# Mutating a minibinder against a Nitrospina BON domain protein

Our target was a BON domain-containing protein from Nitrospina.

Target sequence: MLRWMSCALLTIALLLPVSTYARELRQPWQILIDSVTYLRGLPEVAWVRVEGHHVLIGWTEPPRRFRAINLTAAKYASRALPKEEVHIVSLRANQDEWHPGSDEPSLCTTAAIKGEIIKTNC

Starting binder: NPLEGRNLRVSPDGVYMNLKEPFSRADIRVLMNAMKRNFRKFLRRRDLSPEEKEEAAEEKVRQLAPYAGRESQEEFRRELKEVIEEV

This is the structural model for those sequences.
Amino acid sequence: MLRWMSCALLTIALLLPVSTYARELRQPWQILIDSVTYLRGLPEVAWVRVEGHHVLIGWTEPPRRFRAINLTAAKYASRALPKEEVHIVSLRANQDEWHPGSDEPSLCTTAAIKGEIIKTNC
Amino acid sequence: NPLEGRNLRVSPDGVYMNLKEPFSRADIRVLMNAMKRNFRKFLRRRDLSPEEKEEAAEEKVRQLAPYAGRESQEEFRRELKEVIEEV
């Protein structure tokens, strides 16, 4: 008599619809942040910032492979947001006031679209 | 207002998100406000059934979940339902 009642809750949970609006409800900055969240795993990355279609990576001590990491991030981010040209900018961590258009140089920058690098000095 | 989320800032020019620092309550409020504004715009540009509006609200809650705990998610859900009634 007593054992059945937990089954109804599971049945209801399984019937919840998958949103058809998932992509339309995500803003470009959400998509870009999600595409580069894996950078959290790198101890040398202090922060990540998104400004328009620019992803800015602040490095405390850039590892030897930071340029390759920048190129890889450009491929991932530009595939995630395929209608736009994406720029991945590597900066020193203390360049936190840097923005697109600044006269201060970045460490390097890569531009990509649809997973293809179109310009880089990394 | 310098206490409006040191590790998350949302503006017309862009989003700053410090991935290496925990989000404070103020950071989460900033995120929720930005996502709510986007939801309102989404609803105003569409003619959705009540069920579709609820589905969209639940999707927004899922998009918040990686950043915010259960209490914030419930608060956000209530706020999105208010937006549905507003528009």

Every structure and binding outcome here was predicted by computer, and none was measured in the lab.

## Step 1: K20E and N38H

With K20E and N38H, the binder's predicted affinity rose. Its K20 had hydrogen-bonded to the target's backbone while lying against R40, positive beside positive. E20 gave up those bonds but formed a salt bridge with R40. On the binder's first helix, H38 kept asparagine's contact with target Q27 and also reached L25. Either mutation could have helped, and we carried both forward in the current lead.

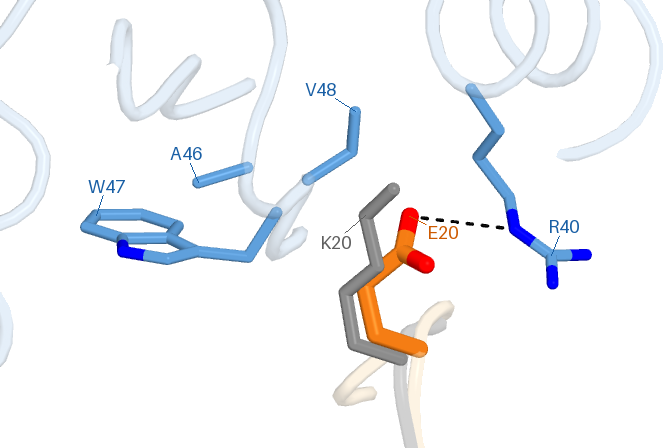
K20E near target R40, A46, W47 and V48, with the old side chain gray, the new one orange and the target's residues blue. Throughout, dashed lines are the polar contacts of just the one model drawn; the description keeps to bonds found in a majority of the models.

## Step 2: L19F, R46H and K60M

If you made L19F, R46H and K60M in this binder, predicted binding went down sharply. The loop residue F19 still touched target I33, R40 and V48, but lost leucine's backbone hydrogen bonds. H46 traded a salt bridge with target E24 for a hydrogen bond, and M60 could not bond to the backbone of target L25 as lysine had. We couldn't separate these effects, and kept the current lead.

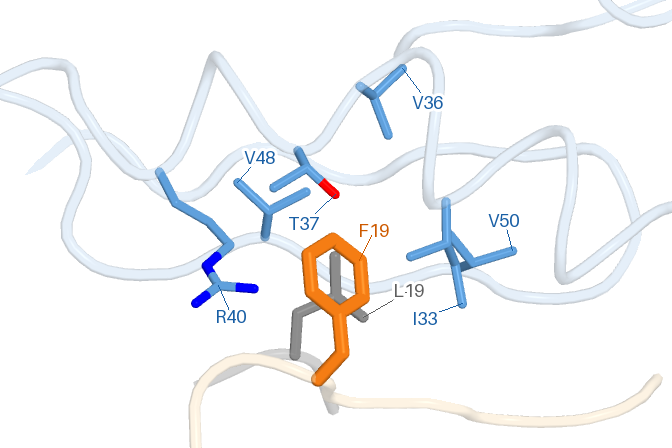
L19F among target I33, V36, T37, R40, V48 and V50.

## Step 3: L19F and M35K

What happened to predicted binding with L19F and M35K was that it fell steeply. The binder's L19 had been nestled among target I33, R40 and V48, while M35 only grazed Q27 and W29. The variant could not be placed reliably on the target, so we had no new contacts to read, and we dropped it.

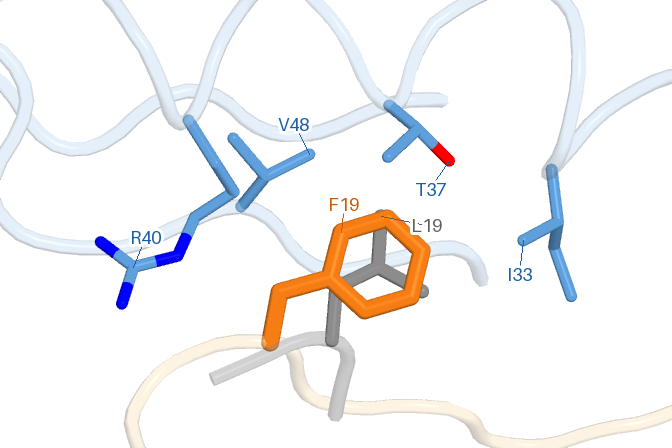
L19F beside target I33, T37, R40 and V48.

## Step 4: L19F

The L19F change, on its own, badly hurt predicted binding. Yet F19 kept leucine's target neighbors and its backbone bonds to R40 and V48, so the contacts didn't explain the drop. Perhaps the larger ring fitted poorly with the binder seated this way. Leucine stayed.

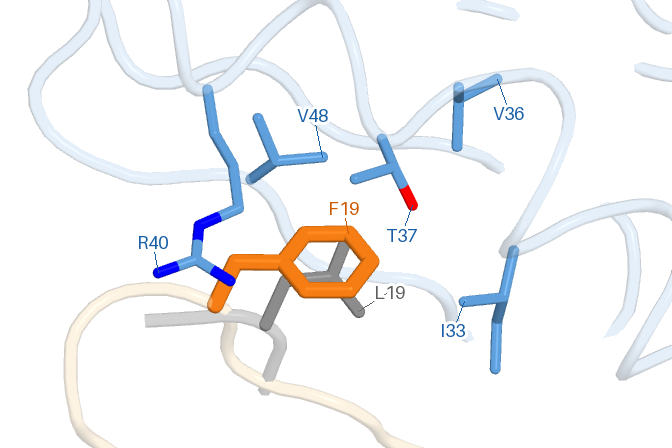
L19F with target I33, V36, T37, R40 and V48.

## Step 5: P12D, G14S and M35K

When P12D, G14S and M35K were modeled, the complex was stabilized. Binder position 12 had no steady contact before or after, and position 14 still just brushed target G52. The clearest difference was on the first helix, where K35 hydrogen-bonded to target Q30, something methionine had not done. Around it, the binder's Y67 replaced Q63 as a partner for Q30, and V10 settled against target W29. The lysine was a plausible contributor, but it wasn't isolated. All three mutations entered the current lead.

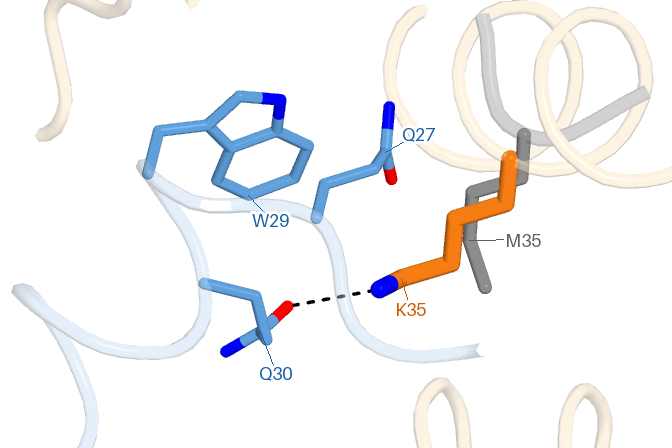
M35K near target Q27, W29 and Q30.

## Step 6: E55I and Q63I

With E55I and Q63I, predicted affinity fell a long way, and no dependable complex emerged. Both positions were on the binder's second helix, where E55 had rested against target V18 and Q63 had hydrogen-bonded to the backbone of L25. Isoleucine's side chain cannot make that bond, and its branching suits helices less well. Either might have mattered, and we kept neither mutation.

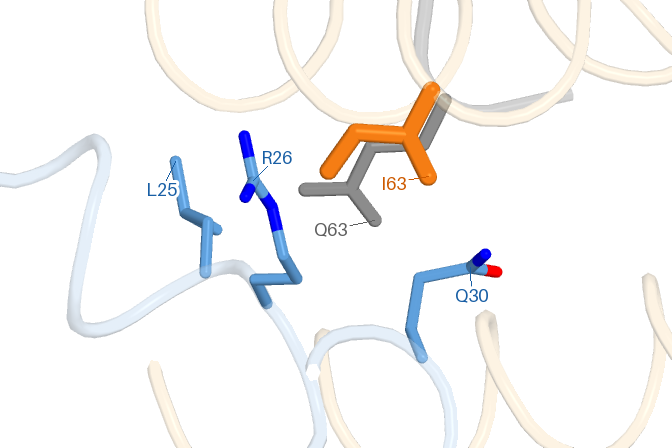
Q63I overlaid on the current lead's pose, by target L25, R26 and Q30.

## Step 7: V15N, H38S and F42L

If you made V15N, H38S and F42L, predicted binding dropped heavily, and the binder's placement became uncertain. Its V15 had lain against target W29, H38 against L25 and Q27, and F42 against Y21 and L25. So we had made one greasy contact polar and shrunk two others. Lost hydrophobic packing was a likely cause, though we couldn't assign it to one position. The current lead stood.

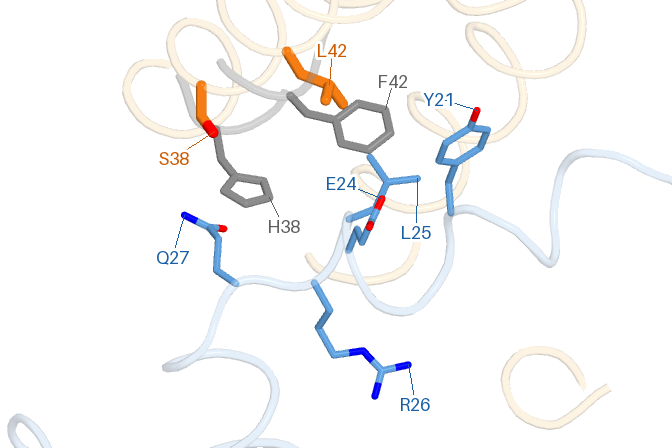
H38S and F42L overlaid on the current lead's pose, near target Y21, E24, L25, R26 and Q27.

## Step 8: M17I

What happened with M17I was that predicted binding went far down. On the binder's second strand, I17 kept methionine's contact with target I33 and its backbone pairing with V50, and even added W29. Contacts alone didn't account for the loss. A flexible, unbranched side chain may simply have fitted better than one branched near the backbone, and we retained methionine.

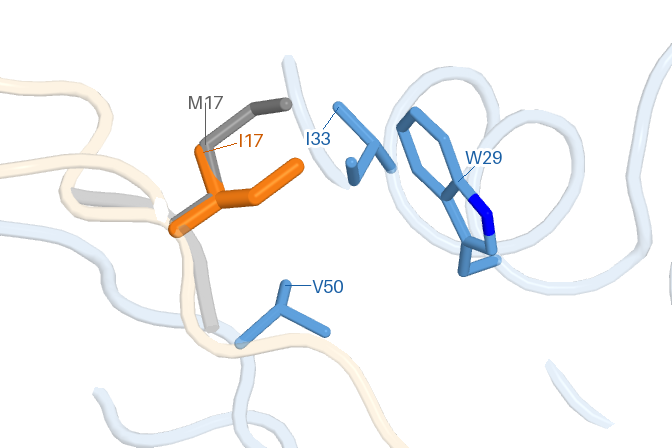
M17I beside target W29, I33 and V50.

## Step 9: K60M

The K60M change greatly hurt predicted binding. On the binder's second helix, K60 had done two jobs, lying against target L25 and hydrogen-bonding to its backbone. Methionine preserved only the packing. The binder's H38 and Y67 gained hydrogen bonds, apparently without compensating. We inferred that lysine's charged tip mattered here, and left it in place.

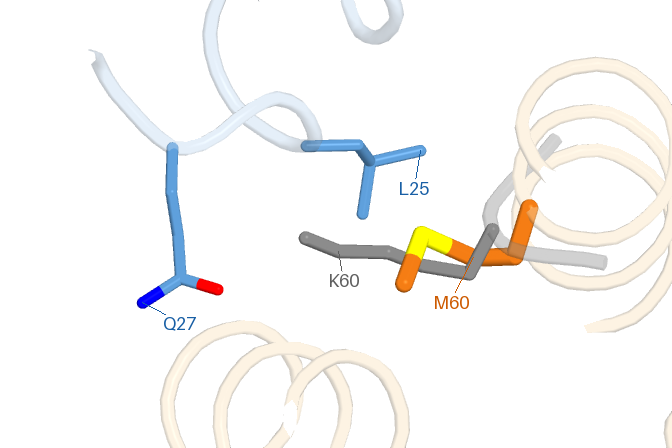
K60M near target L25 and Q27.

## Step 10: M17I, L19T and E55V

When M17I, L19T and E55V were modeled, the complex was strongly destabilized, leaving no trustworthy arrangement to inspect. M17I had already been costly alone. On top of that, threonine offered less hydrophobic surface to target I33 and V48 than leucine, and valine shortened the side chain that had met target V18. We couldn't tell what those two added, and set the variant aside.

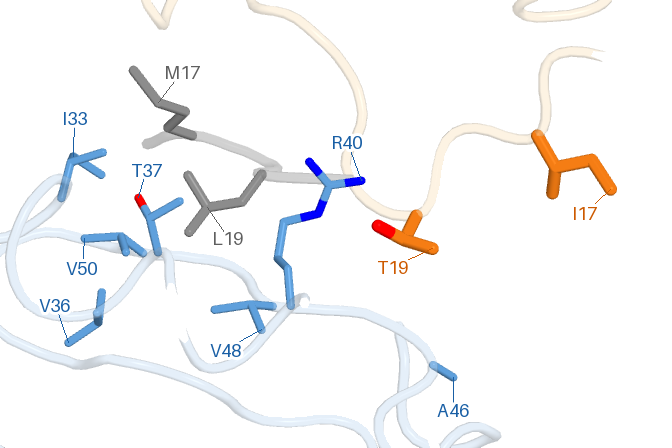
L19T and M17I overlaid on the current lead's pose, among target I33, V36, T37, R40, A46, V48 and V50.

## Step 11: L31I, R46N and Q63W

With L31I, R46N and Q63W, predicted affinity plunged, and again the binder found no convincing position. Its L31 had touched target W29, R46 had lain on Y21 and formed a salt bridge with E24, and Q63 had bonded to the L25 backbone. We had reshaped the first, removed the charge from the second and put a bulky ring at the third. Any could have been responsible, and none was kept.

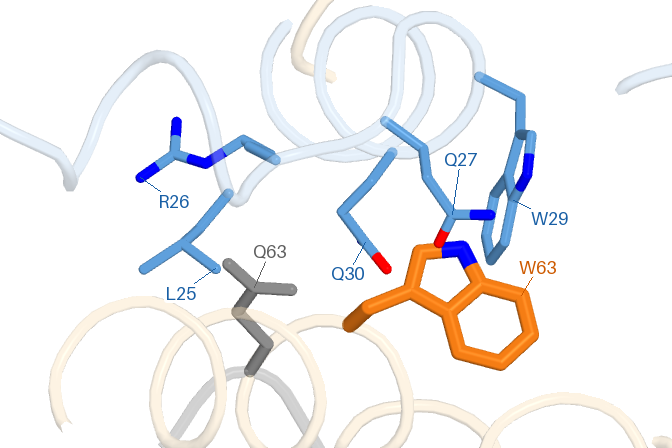
Q63W overlaid on the current lead's pose, near target L25, R26, Q27, W29 and Q30.

## Step 12: V15M

If you made V15M, predicted binding went down. The longer side chain kept target W29 and reached I33, but the binder shifted. Its strand slid along the target's, so position 15 paired with V50 instead of G52, and D13 took over G52. Meanwhile, the binder's M17 lost its pairing with V50, and L19 its bond to R40. The extra reach seemingly didn't repay those losses, so valine remained.

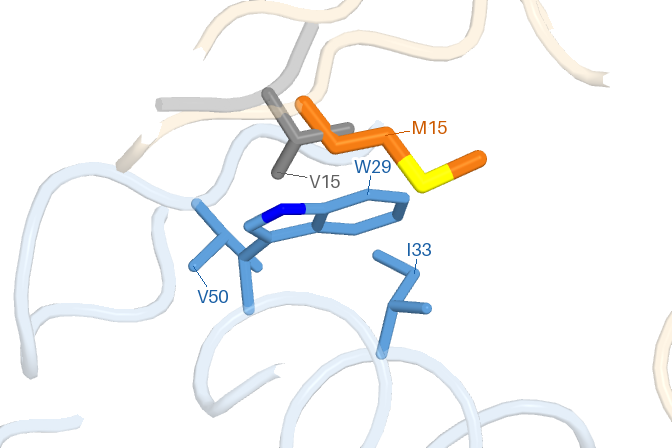
V15M beside target W29, I33 and V50, with the old binder laid onto the new pose.

## Step 13: L19I and A56V

What happened to predicted binding with L19I and A56V was that it collapsed, and the model couldn't settle on a complex. The binder's L19 had sat among target I33, R40 and V48, and its small A56 directly against L25. Both replacements branch close to the backbone, which may have crowded those spots. We kept the current lead.

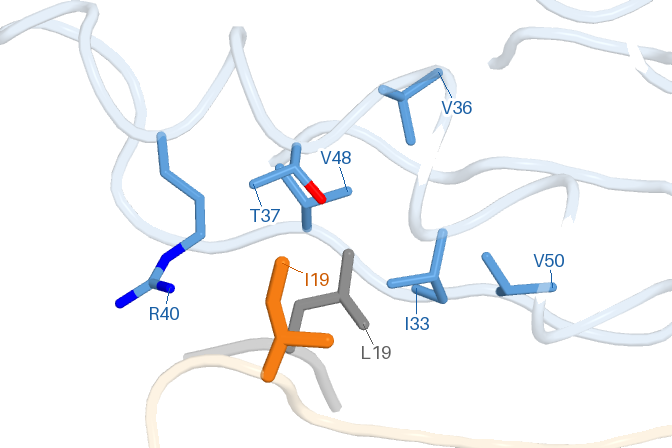
L19I among target I33, V36, T37, R40, V48 and V50.

## Step 14: R46K

The R46K change was roughly neutral for predicted binding. In the loop between the binder's helices, lysine maintained the salt bridge to target E24 but lost arginine's contact with Y21. That suggested the positive charge counted for more than the extra packing. With nothing gained, we stayed with arginine.

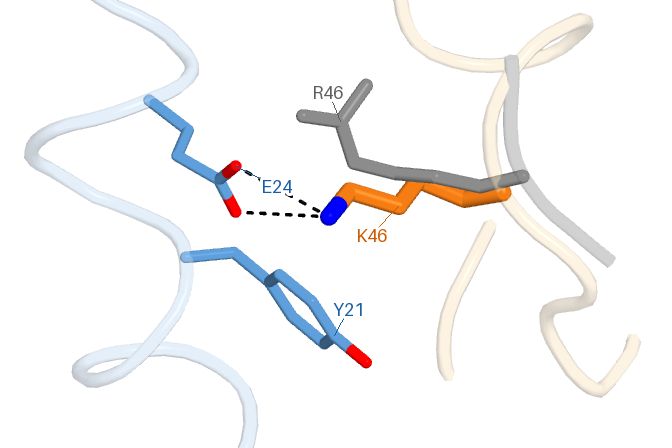
R46K near target Y21 and E24.

## Step 15: L3E

When L3E was modeled, the complex was stabilized. This position was in a loop near the binder's N-terminus, and neither leucine nor glutamate made steady contact with the target, so the interface offered no explanation. The effect may have been indirect, through the binder's own conformation or overall charge. E3 joined the current lead.

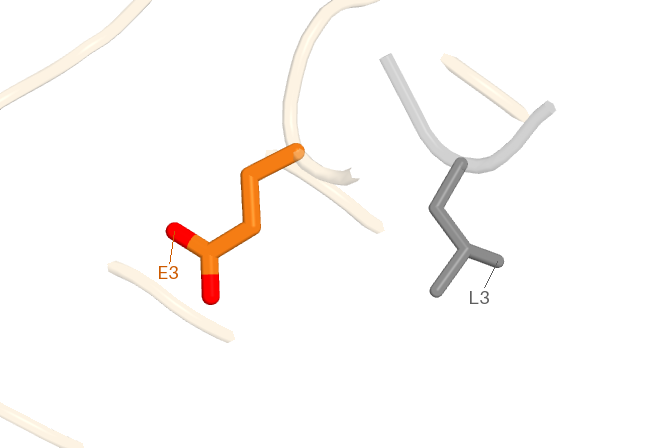
L3E with the old binder laid onto the new pose, and no target residue near enough to draw.

## Step 16: L19F

With L19F in this version of the binder, predicted affinity rose. This time the binder shifted. F19 left target I33, kept R40 and V48, reached L39 and V45, and paired its backbone with A46. Along the binder's strand, D13 paired with target G52, and V15 picked up I33.

The same mutation had been very costly in step 4, before we added P12D, G14S, M35K and L3E. Those may have allowed a seating with room for the ring. A similar slide had accompanied a loss in step 12, so sliding alone was probably not enough. We carried F19 forward.

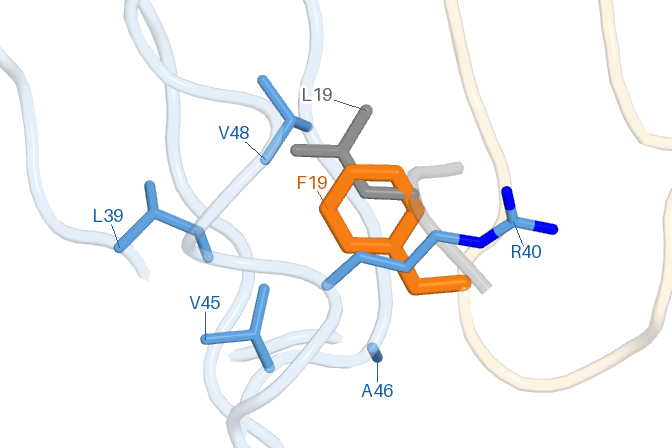
L19F among target L39, R40, V45, A46 and V48, with the old binder laid onto the new pose.

## Step 17: Q63M

If you made Q63M, predicted binding went down. In the current lead, the binder's Q63 had leaned on target R26 and hydrogen-bonded to the backbone of A22. Methionine kept only the R26 contact, and a new salt bridge from binder E59 to R26 didn't rescue it. As at position 60, a polar tip meeting the target's backbone seemed valuable. We kept glutamine.

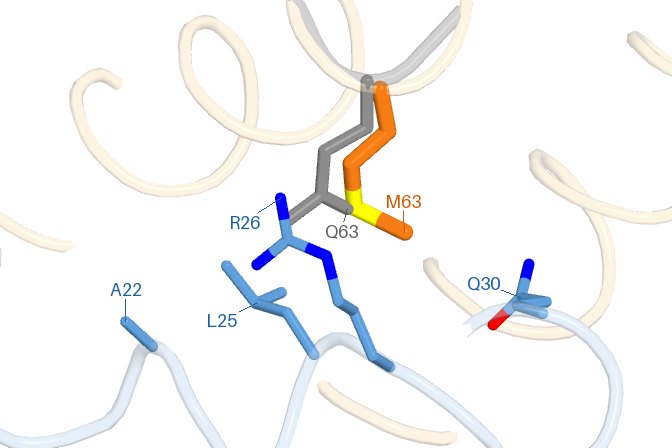
Q63M near target A22, L25, R26 and Q30.

## Step 18: S14H and P66D

What happened with S14H and P66D was that predicted binding fell sharply. On the binder's strand, S14 had touched target E51, whereas H14 lay against G52. On the second helix, P66 had barely met target R40, but D66 put its negative charge close to target D34. Repulsion was a reasonable suspect, although the histidine could have contributed. Neither was retained.

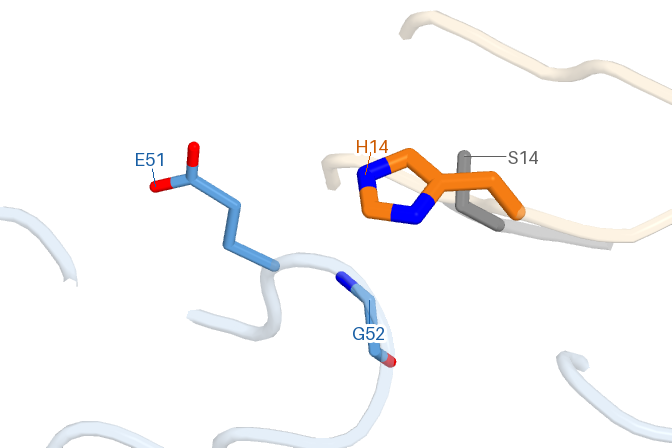
S14H beside target E51 and G52, with the old binder laid onto the new pose.

## Step 19: F39R and F42E

The F39R and F42E changes severely hurt predicted binding, and no reliable complex formed in the model. On the binder's first helix, both phenylalanines had covered target L25, and F42 had also touched Y21 and E24. Charged replacements probably spoiled that hydrophobic patch, and E42 might also have repelled target E24. We discarded the pair.

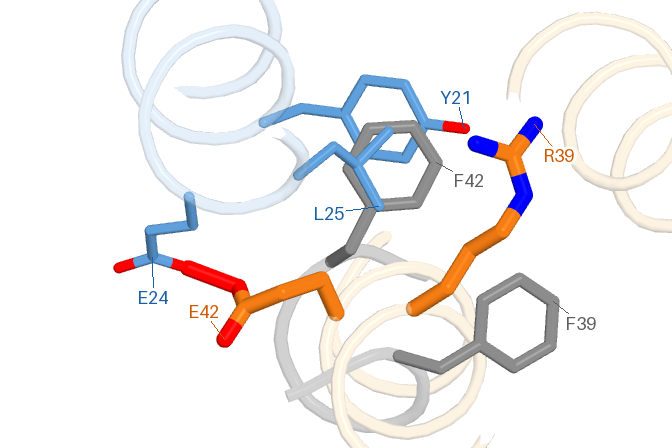
F42E and F39R near target Y21, E24 and L25.

## What this target wanted

The best design came from step 16, with far better predicted binding than the start. It carried L3E, P12D, G14S, L19F, K20E, M35K and N38H.

Final binder: NPEEGRNLRVSDDSVYMNFEEPFSRADIRVLMNAKKRHFRKFLRRRDLSPEEKEEAAEEKVRQLAPYAGRESQEEFRRELKEVIEEV

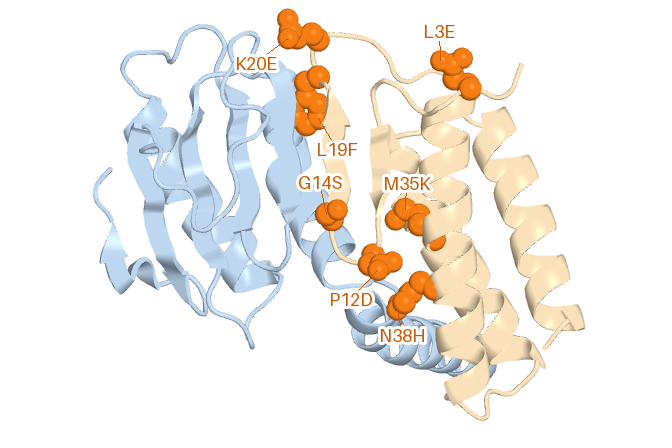
The final complex, with the target pale blue, the binder pale orange and side chains that differ from the start as orange spheres.

The predictions favored a binder strand and its flanking loops, with D13, V15, M17 and F19 pairing their backbones with target G52, V50, V48 and A46. Position 15 suited a compact valine against target W29 and I33, and position 17 a flexible methionine against I33. Position 19 suited a large hydrophobic residue, with phenylalanine preferred only in the later sequence and its shifted pose.

Around target Y21 and L25, the models favored the binder's rings at H38, F39 and F42, with a small A56, though these were only tested in combinations. They also favored polar partners: a positive residue at binder position 46 for target E24, and K60 and Q63 for the backbone of target L25 and A22. Binder Y67 added a hydrogen bond to target D34.

The predictions argued against replacing K60 or Q63 with hydrophobic residues, and against isoleucine at 17. More tentatively, they disfavored charges on the L25 patch and an acid near target D34. Above all, a mutation's predicted value depended on the sequence around it.